Scientist: An exposed aspartate, one helical turn from a valine, marks the site on our target, a bacterial HAD family hydrolase.

The target sequence is: MYKLAIFDFDGTLVDSAPGIIDVMRQVVIEYDLHEDILTKWRDLVGVPLGKQMEIIFPNHSEEFWLEVADRYRAIYDGKTIEICPLFPDLISMLNSLRDAGIKISIASSKRRPLIEVVLDHHELSPYFEVVVGANDITHHKPHPESVHHTIKLLGVQHSDTVVIGDSIYDLEMARNAGVDAIGVTTGIHSKDILITADPLYIVDSLDDVARIILNGRSQKLA

The starting nanobody is: EVQLVESGGGLVQPGGSLTLSCAASGFTFSDSRMAWYRQAPGKKRELVAAIFDNGGANYMDSVKGRFTISRDNAKNSVYLQMNSLRAEDTAVYYCARSDAVRPSYISWGQGTLVTVSS

A model of the two together, with the target as the first chain:
Amino acid sequence: MYKLAIFDFDGTLVDSAPGIIDVMRQVVIEYDLHEDILTKWRDLVGVPLGKQMEIIFPNHSEEFWLEVADRYRAIYDGKTIEICPLFPDLISMLNSLRDAGIKISIASSKRRPLIEVVLDHHELSPYFEVVVGANDITHHKPHPESVHHTIKLLGVQHSDTVVIGDSIYDLEMARNAGVDAIGVTTGIHSKDILITADPLYIVDSLDDVARIILNGRSQKLA
Amino acid sequence: EVQLVESGGGLVQPGGSLTLSCAASGFTFSDSRMAWYRQAPGKKRELVAAIFDNGGANYMDSVKGRFTISRDNAKNSVYLQMNSLRAEDTAVYYCARSDAVRPSYISWGQGTLVTVSS
């Protein structure tokens, strides 16, 4: 029986990919960038914004990276709530896990203040024991720091912990931490991509995540 | 030590205006998200408005277009301009910031009372 579930945020708990892509598109238009930049950028949802700039603009200065990141944030931050609608089965899943005594936490490449505004707006903050954003750690996904930090704070065991995410970065973080992982197809990465990180399960909804967690982690390779 | 001191509350008639202020100390204000919450008698505390370090603001639906949150990083202060006040805006208003990765660790001020009454 798991005691701790650690969730990614964007594409896992909130259906934010369309809104994120719209902000990216606005930045691409404003800077008169080639459409290929948007294609590369959208595949990086789940990566910290600063790292996204390095990847999509490898031949530009750090000053340019910071400028574009600042412009993205200037558009995004005032629309945070609008961009992050809940998946329809989020609340039912949260209730199922809480009612079973399972601790719930977030590990995200998004800055914690942005996550908090969304949780507060929907009155969901009481469900979460720990929220770790990009600004709370030194080493980002797929590094296991966020998982280890959360486990230490909550006094649980790695063997009692599961990570849930929509990207290979989440699943690799779990593997690097030595914890079980569940992939969800609700975000940016397809099932074919998620399989490459060898998660324990891949499912299509948060209700399915709850079902797996509540039935225990006894599923083993045959 | 985090300190948040609200001021500017009072009695106002429906349709009137007030400006709330919050003086902050004990943390790096310029890097922090700040927020106003309110609590009417017998009701839960609710988020009214939040402002990020870059000035981006989010509002609850019932105050959108009437209230404006702003910040002055040089004065370590956050403000709430409240216009077109209604009776349902009557509440104690709190300045707040999140201190840590645990959502239960929010730093609160003592609050300032706003009463909207004819």
């Amino acid at each position: 029986m798991y005691k701790l579930a650690i969730f990614d945020f964007d594409g896992t708990l909130v259906d934010s990919a369309p809104g994120i892509i719209d902000v990216m598109r606005q930045v691409v238009i404003e800077y008169d960038l080639h459409e290929d930049i948007l294609t590369k950028w959208r595949d990086l949802v789940g990566v910290p914004l600063g790292k996204q700039m390095e990847i999509i603009f490898p031949n530009h200065s750090e000053e340019f990276w910071l400028e574009v990141a600042d412009r993205y944030r200037a558009i995004y931050d005032g629309k945070t709530i609008e961009i992050c609608p809940l998946f329809p089965d989020l609340i039912s899943m949260l209730n199922s896990l809480r009612d079973a005594g399972i601790k719930i936490s977030i590990a995200s490449s998004k800055r914690r203040p942005l996550i908090e505004v969304v949780l507060d707006h929907h009155e969901l903050s009481p469900y979460f024991e720990v929220v770790v954003g990009a600004n709370d750690i030194t080493h980002h996904k797929p590094h296991p720091e966020s998982v280890h930090h959360t486990i230490k704070l909550l006094g649980v065991q790695h063997s009692d912990t599961v990570v849930i995410g929509d990207s290979i970065y989440d699943l690799e973080m779990a593997r690097n931490a030595g914890v079980d992982a569940i992939g969800v197809t609700t975000g940016i990465h397809s099932k074919d991509i998620l399989i490459t990180a060898d998660p324990l399960y891949i499912v299509d909804s948060l209700d399915d995540v709850a079902r797996i967690i509540l039935n225990g982690r006894s599923q083993k390779l045959a | 030590e985090v300190q948040l001191v609200e001021s500017g509350g009072g009695l106002v008639q429906p349709g009137g205006s007030l400006t709330l202020s919050c003086a902050a100390s004990g943390f790096t204000f310029s890097d922090s998200r700040m927020a106003w919450y309110r609590q009417a008698p017998g009701k839960k505390r609710e988020l009214v408005a939040a402002i990020f370090d870059n000035g981006g603001a989010n509002y609850m639906d019932s105050v959108k277009g009437r209230f404006t949150i702003s910040r002055d990083n040089a004065k370590n202060s956050v403000y709430l301009q409240m216009n077109s006040l209604r009776a349902e805006d009557t509440a104690v208003y709190y300045c707040a910031r999140s201190d840590a990765v645990r959502p239960s660790y929010i730093s609160w001020g003592q609050g300032t009372l706003v009463t909207v009454s004819s």

Colleague: That is target Asp120, met by binder Arg33, Tyr37 and Leu47. Numbering is sequential along each chain, not an antibody scheme. All structures and binding effects here are predicted, not measured. Each round edits the parent sequence, meaning the best binder so far.

Scientist: Does the binder hold more tightly with p.Phe52Thr, p.Asp53Asn and p.Asn54Asp?

Colleague: No; predicted binding is far weaker. In the parent's CDR2, Phe52 rests against target Asp77, Pro113, Leu114 and Val117, Asp53 pairs with target Arg73 and Arg111, and Asn54 hydrogen-bonds to target Asp77. The variant has no reliable pose, but Asp54 might repel that aspartate.

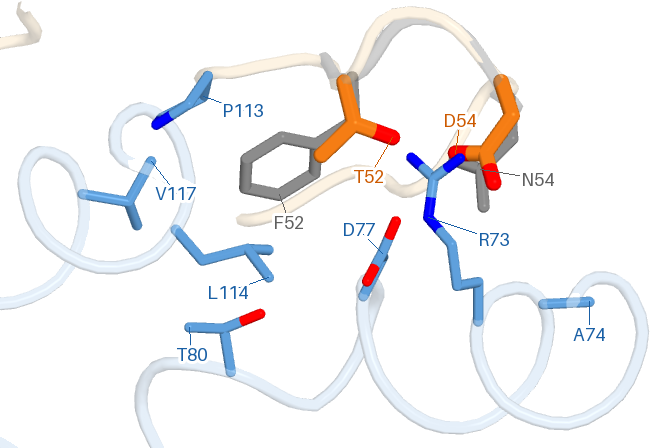
Edits p.Phe52Thr and p.Asn54Asp are overlaid on the parent's pose near target Arg73, Asp77 and Pro113, with old side chains gray, new ones orange and target residues blue. Here and below, any dashes link polar atoms that lie close in one sampled model; the text counts only contacts that most of the models share.

Scientist: Does p.Ser98Arg make it stickier?

Colleague: No, less sticky in the prediction. Ser98 in CDR3 hydrogen-bonds to target Arg112 and Glu116. A long arginine may forfeit those bonds, though its placement is uncertain.

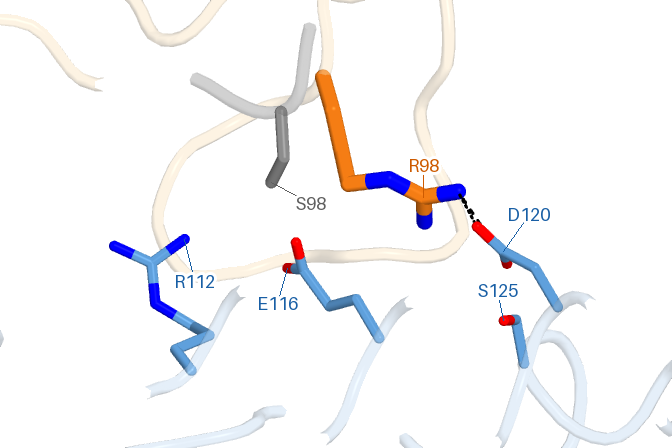
Edit p.Ser98Arg appears with target Arg112, Glu116, Asp120 and Ser125.

Scientist: Does p.Phe52Thr alone outperform the parent sequence?

Colleague: No, it is predicted to underperform greatly. No dependable pose emerges, but small, polar threonine probably cannot cover the target's nonpolar Pro113, Leu114 and Val117 as the ring does.

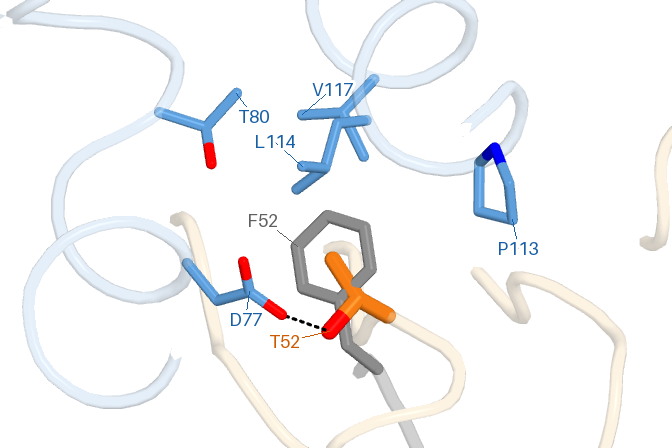
Edit p.Phe52Thr appears with target Asp77, Pro113, Leu114 and Val117.

Scientist: After p.Gly56Ala, p.Ser98Arg and p.Val101Ile, does the binder attach better?

Colleague: Yes, it is predicted to attach better, and this becomes the parent sequence. Ala56 in CDR2 presses on target Asp77, which glycine only grazes. Arg98 trades serine's bonds for a salt bridge to target Asp120, a hydrogen bond to Ser125 and packing against Glu116. Ile101 keeps its backbone bond to target Val131 and reaches Leu153. Since Arg98 alone does worse, one or both companions presumably support or offset it.

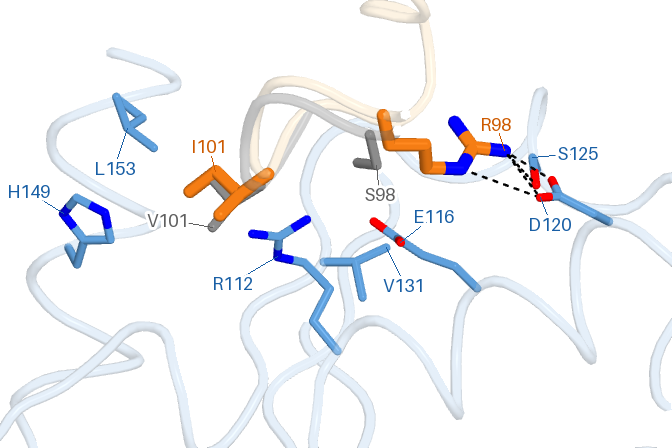
Edits p.Val101Ile and p.Ser98Arg appear with target Asp120, Ser125, Val131 and Leu153.

Scientist: Could p.Tyr59Pro weaken the interaction?

Colleague: Yes, a large weakening is expected. Tyr59 in CDR2 only brushes target Ile81, and the variant cannot be placed reliably, so contacts offer no explanation.

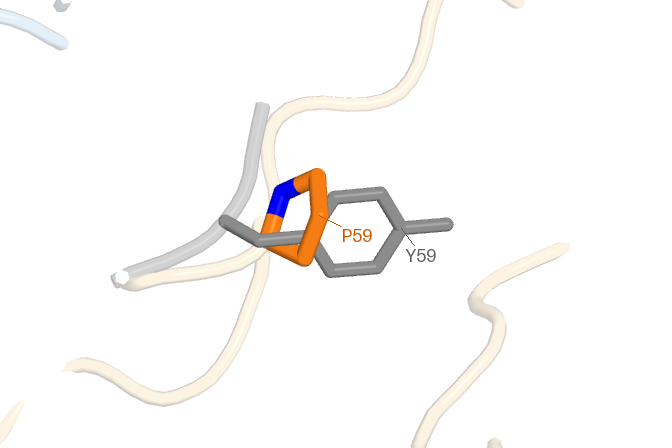
Edit p.Tyr59Pro appears with no target residue close enough to draw.

Scientist: Do p.Phe52Trp, p.Asn58Ser and p.Ala100Gly tighten binding?

Colleague: No; computed binding is far weaker. In the parent, Asn58 hydrogen-bonds to the target backbone at Asp77, Thr80 and Ile81, and Ala100's backbone bonds to target Arg112. Serine may fall short, or tryptophan crowd phenylalanine's patch, but the pose is uncertain and the edits are confounded.

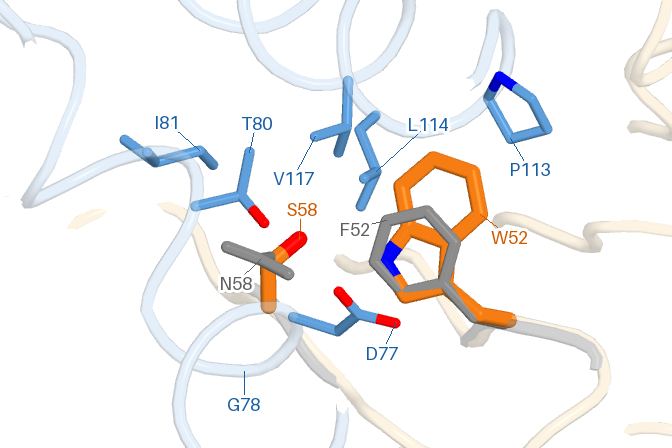
Edits p.Phe52Trp and p.Asn58Ser are overlaid on the parent's pose near target Asp77, Ile81 and Val117.

Scientist: Do p.Arg33Pro, p.Ala50Glu and p.Arg98Leu make it stickier?

Colleague: No, far less sticky by prediction. The arginines pairing with target Asp120 disappear, and a charge replaces the alanine skimming target Val117. Proline might also distort CDR1. Without a trustworthy pose, the cause stays open.

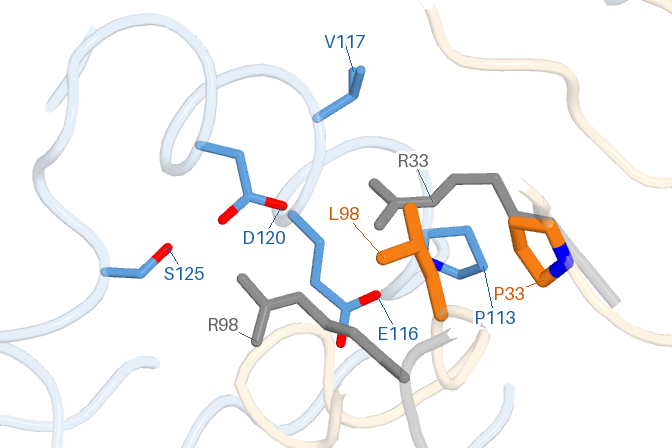
Edits p.Arg33Pro and p.Arg98Leu are overlaid on the parent's pose near target Pro113, Glu116 and Asp120.

Scientist: Is it correct that p.Tyr59Leu outperforms the parent sequence?

Colleague: No, it is modelled to underperform by far. Leucine makes no lasting target contact. Binder Asn58 loses its bond to target Thr80, but other contacts form, so the drop is poorly explained.

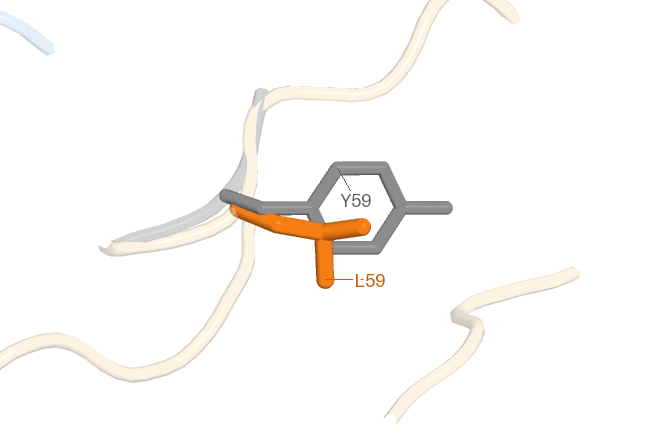
Edit p.Tyr59Leu appears with no target residue in drawing range.

Scientist: With p.Tyr59Met, does it attach better?

Colleague: No, it is expected to attach far less well. Its pose is unresolved. With proline, leucine and methionine all costly, tyrosine may support the nanobody's own structure.

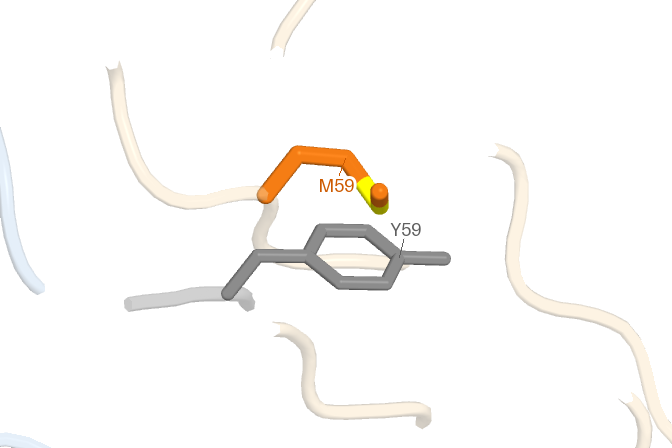
Edit p.Tyr59Met appears without target residues, none being near enough.

Scientist: Could p.Arg33Leu weaken the interaction?

Colleague: Unlikely; it is predicted to strengthen it greatly, and joins the parent sequence. This CDR1 position gives up its salt bridge to target Asp120, keeps Pro113 and gains Val117. Binder Asp53 also regains target Arg111. Leucine probably suits the nonpolar patch, while binder Arg98 still serves the aspartate.

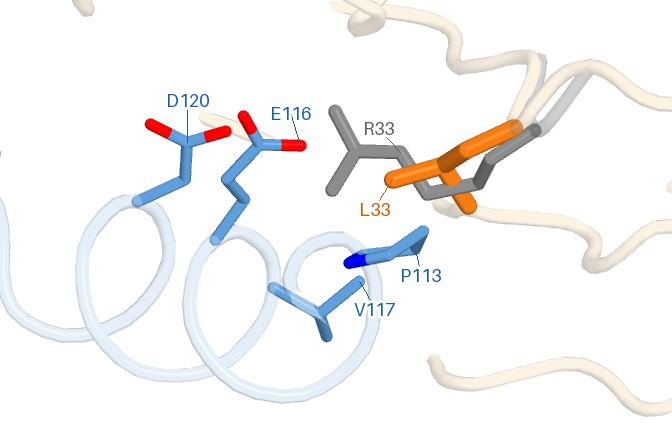
Edit p.Arg33Leu appears with target Pro113, Val117 and Asp120.

Scientist: Does the p.Ala100Gly variant bind more tightly?

Colleague: Yes, predicted binding is tighter, and the edit is kept. The backbone bond to target Arg112 persists, and framework Lys44 gains a salt bridge to target Glu123. Glycine may let CDR3 settle more easily, though its own contact is unchanged.

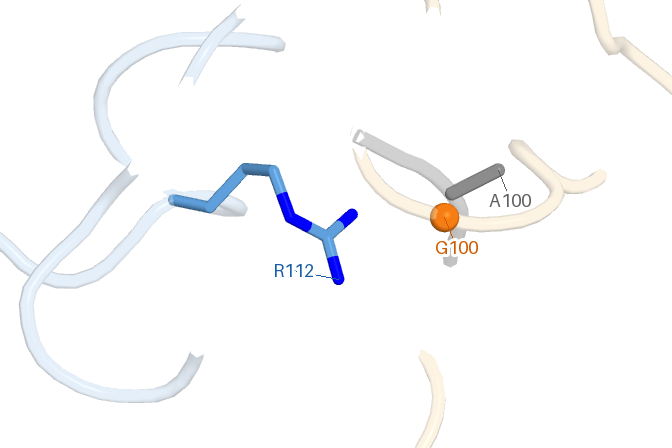
Edit p.Ala100Gly appears with target Arg112.

Scientist: Do p.Leu33Tyr, p.Asn58Ser and p.Ile101Arg make it stickier?

Colleague: No, far less sticky as modelled. Tyr33 adds a hydrogen bond to target Asp120, but Ser58 loses asparagine's bonds to the target backbone. Arg101 loses isoleucine's packing and its backbone bond to target Val131. Those losses plausibly outweigh the gain.

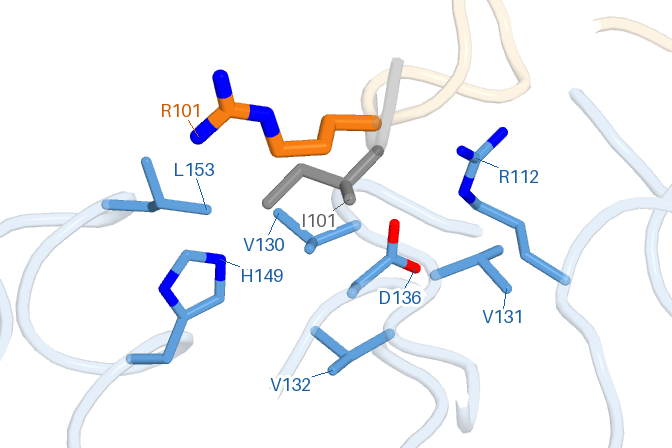
Edit p.Ile101Arg appears with target Val130, Val131, His149 and Leu153.

Scientist: Does a variant with p.Ser32Asp, p.Ile101Val and p.Arg102Ser outperform the parent sequence?

Colleague: No, it underperforms in the prediction. Binder position 32 has no stable contact either way. Val101 and Ser102 both let go of target Leu153, and Val101 of Arg112, suggesting that the shorter side chains lack reach.

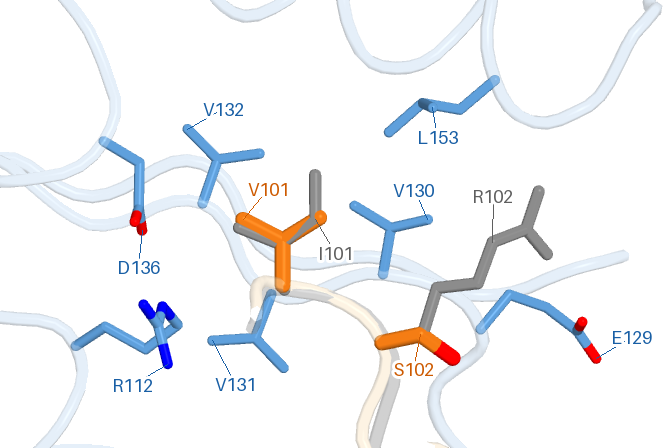
Edits p.Ile101Val and p.Arg102Ser appear with target Arg112, Glu129, Val131 and Leu153.

Scientist: After p.Phe52Val, does it attach better?

Colleague: No, it is computed to attach less well. Valine keeps target Asp77 but loses Pro113, Leu114 and Val117, so being nonpolar seems insufficient without the ring's size.

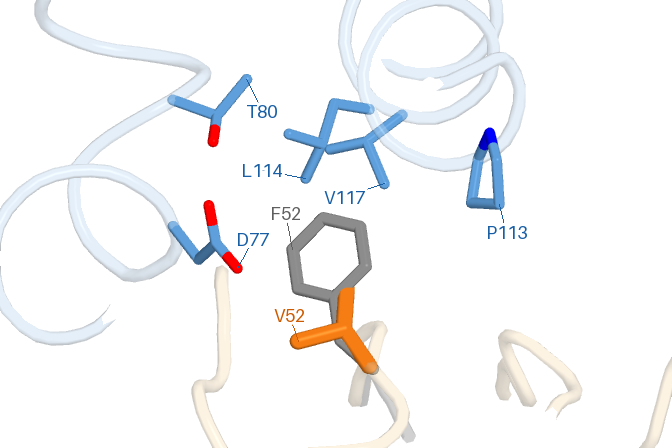
Edit p.Phe52Val appears with target Asp77, Pro113, Leu114 and Val117.

Scientist: Could p.Leu33Val, p.Asp53Glu and p.Arg102Lys weaken the interaction?

Colleague: Yes, weakening is predicted. Glu53 adds a salt bridge to target Arg73, but Val33 loses target Val117 and Lys102 loses target Leu153. The extra charge pair apparently cannot repay the lost packing.

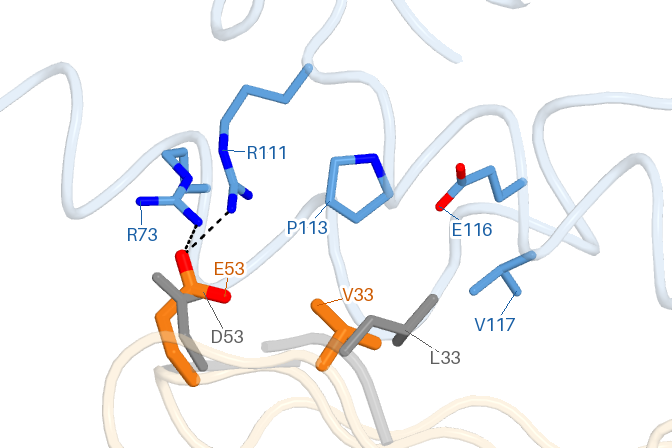
Edits p.Leu33Val and p.Asp53Glu appear with target Arg73, Arg111, Pro113 and Val117.

Scientist: Does p.Arg98Tyr tighten binding?

Colleague: No; modelled binding is far weaker. Tyrosine hydrogen-bonds to target Asp120, but the salt bridge and the bond to target Ser125 vanish. Positive charge probably matters beside this acidic stretch.

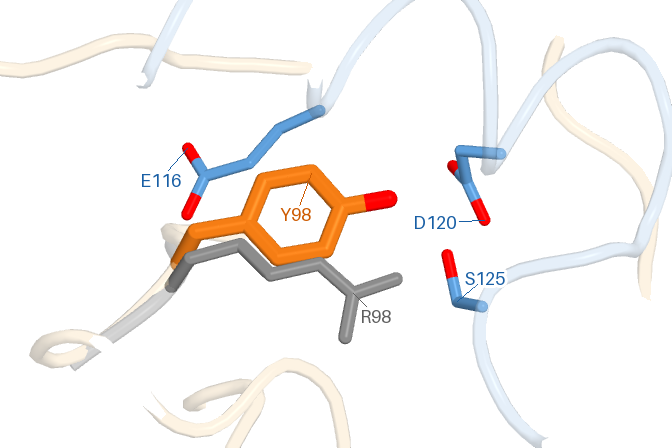
Edit p.Arg98Tyr appears with target Glu116, Asp120 and Ser125.

Scientist: Does p.Asn58Phe make it stickier?

Colleague: No, it is predicted to be far less sticky. Phenylalanine touches only target Val117 and lacks the amide that bonds to the target backbone, which likely explains the loss.

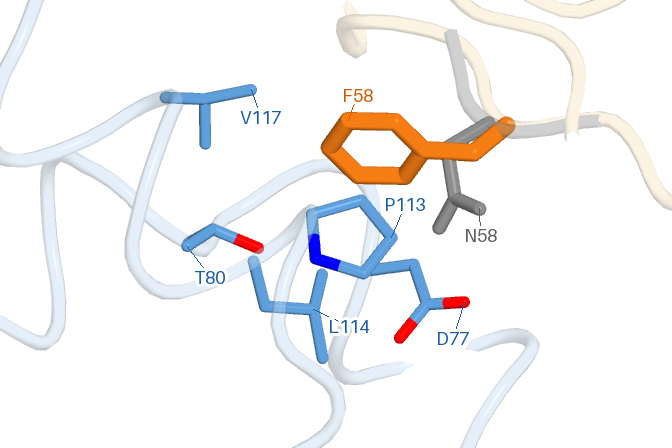
Edit p.Asn58Phe appears near target Asp77, Thr80 and Val117, with the parent overlaid on the new pose.

Scientist: Do p.Asn54Lys, p.Ala57Gln and p.Pro103Phe together outperform the parent sequence?

Colleague: No, they are expected to underperform greatly. Lys54 exchanges a hydrogen bond to target Asp77 for a salt bridge to Asp70, but approaches the target's positive Arg73. Binder position 57 still only grazes target Gly78. Phe103 reaches target Pro126 while abandoning Phe128, Val130 and Val131. Repulsion and lost packing could both contribute.

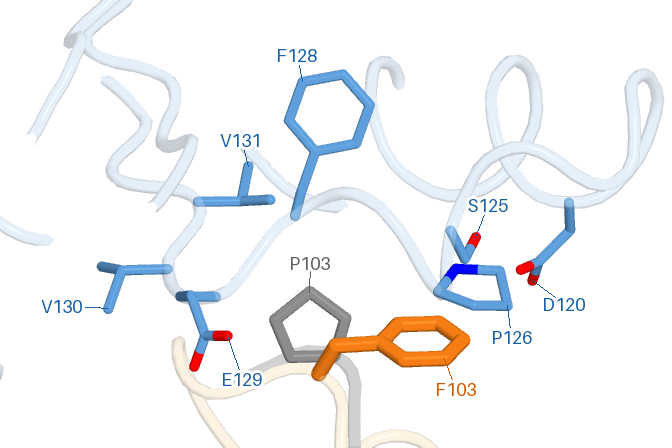
Edit p.Pro103Phe appears with target Ser125, Pro126, Phe128 and Val131.

Scientist: Which design is best overall?

Colleague: The one carrying p.Arg33Leu, p.Gly56Ala, p.Ser98Arg, p.Ala100Gly and p.Val101Ile. It is predicted to bind far better than the start, with a confidently modelled interface.

Its sequence is: EVQLVESGGGLVQPGGSLTLSCAASGFTFSDSLMAWYRQAPGKKRELVAAIFDNGAANYMDSVKGRFTISRDNAKNSVYLQMNSLRAEDTAVYYCARRDGIRPSYISWGQGTLVTVSS

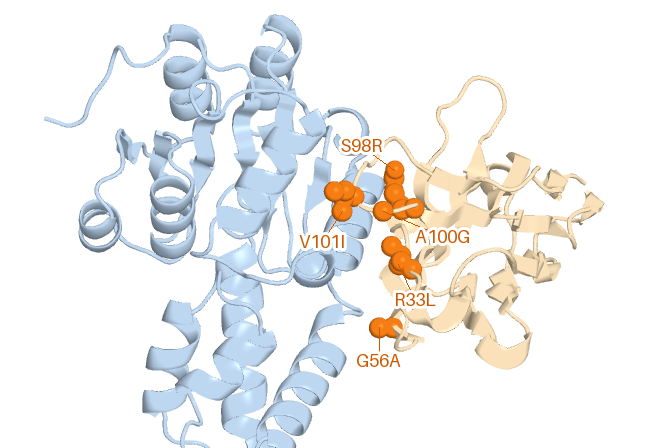
The whole final complex shows the target pale blue, the binder pale orange and side chains differing from the start as orange spheres.

Scientist: What does this target want from a binder?

Colleague: The predictions favor nonpolar cover over target Pro113 and Val117, from binder Leu33 and Phe52. Around that, they favor binder Asn58's amide against the target backbone and, in this background, Arg98's charge at target Asp120. CDR3 does best with flexible Gly100. Combined edits suggest, less firmly, keeping binder Asp53, Asn54 and Ala56, plus Ile101, Arg102 and Pro103 across the target's Val131 and Leu153 surface.

On the binder, they disfavor shrinking Phe52, putting rings at 58 or 98, and replacing Tyr59, however little it touches the target.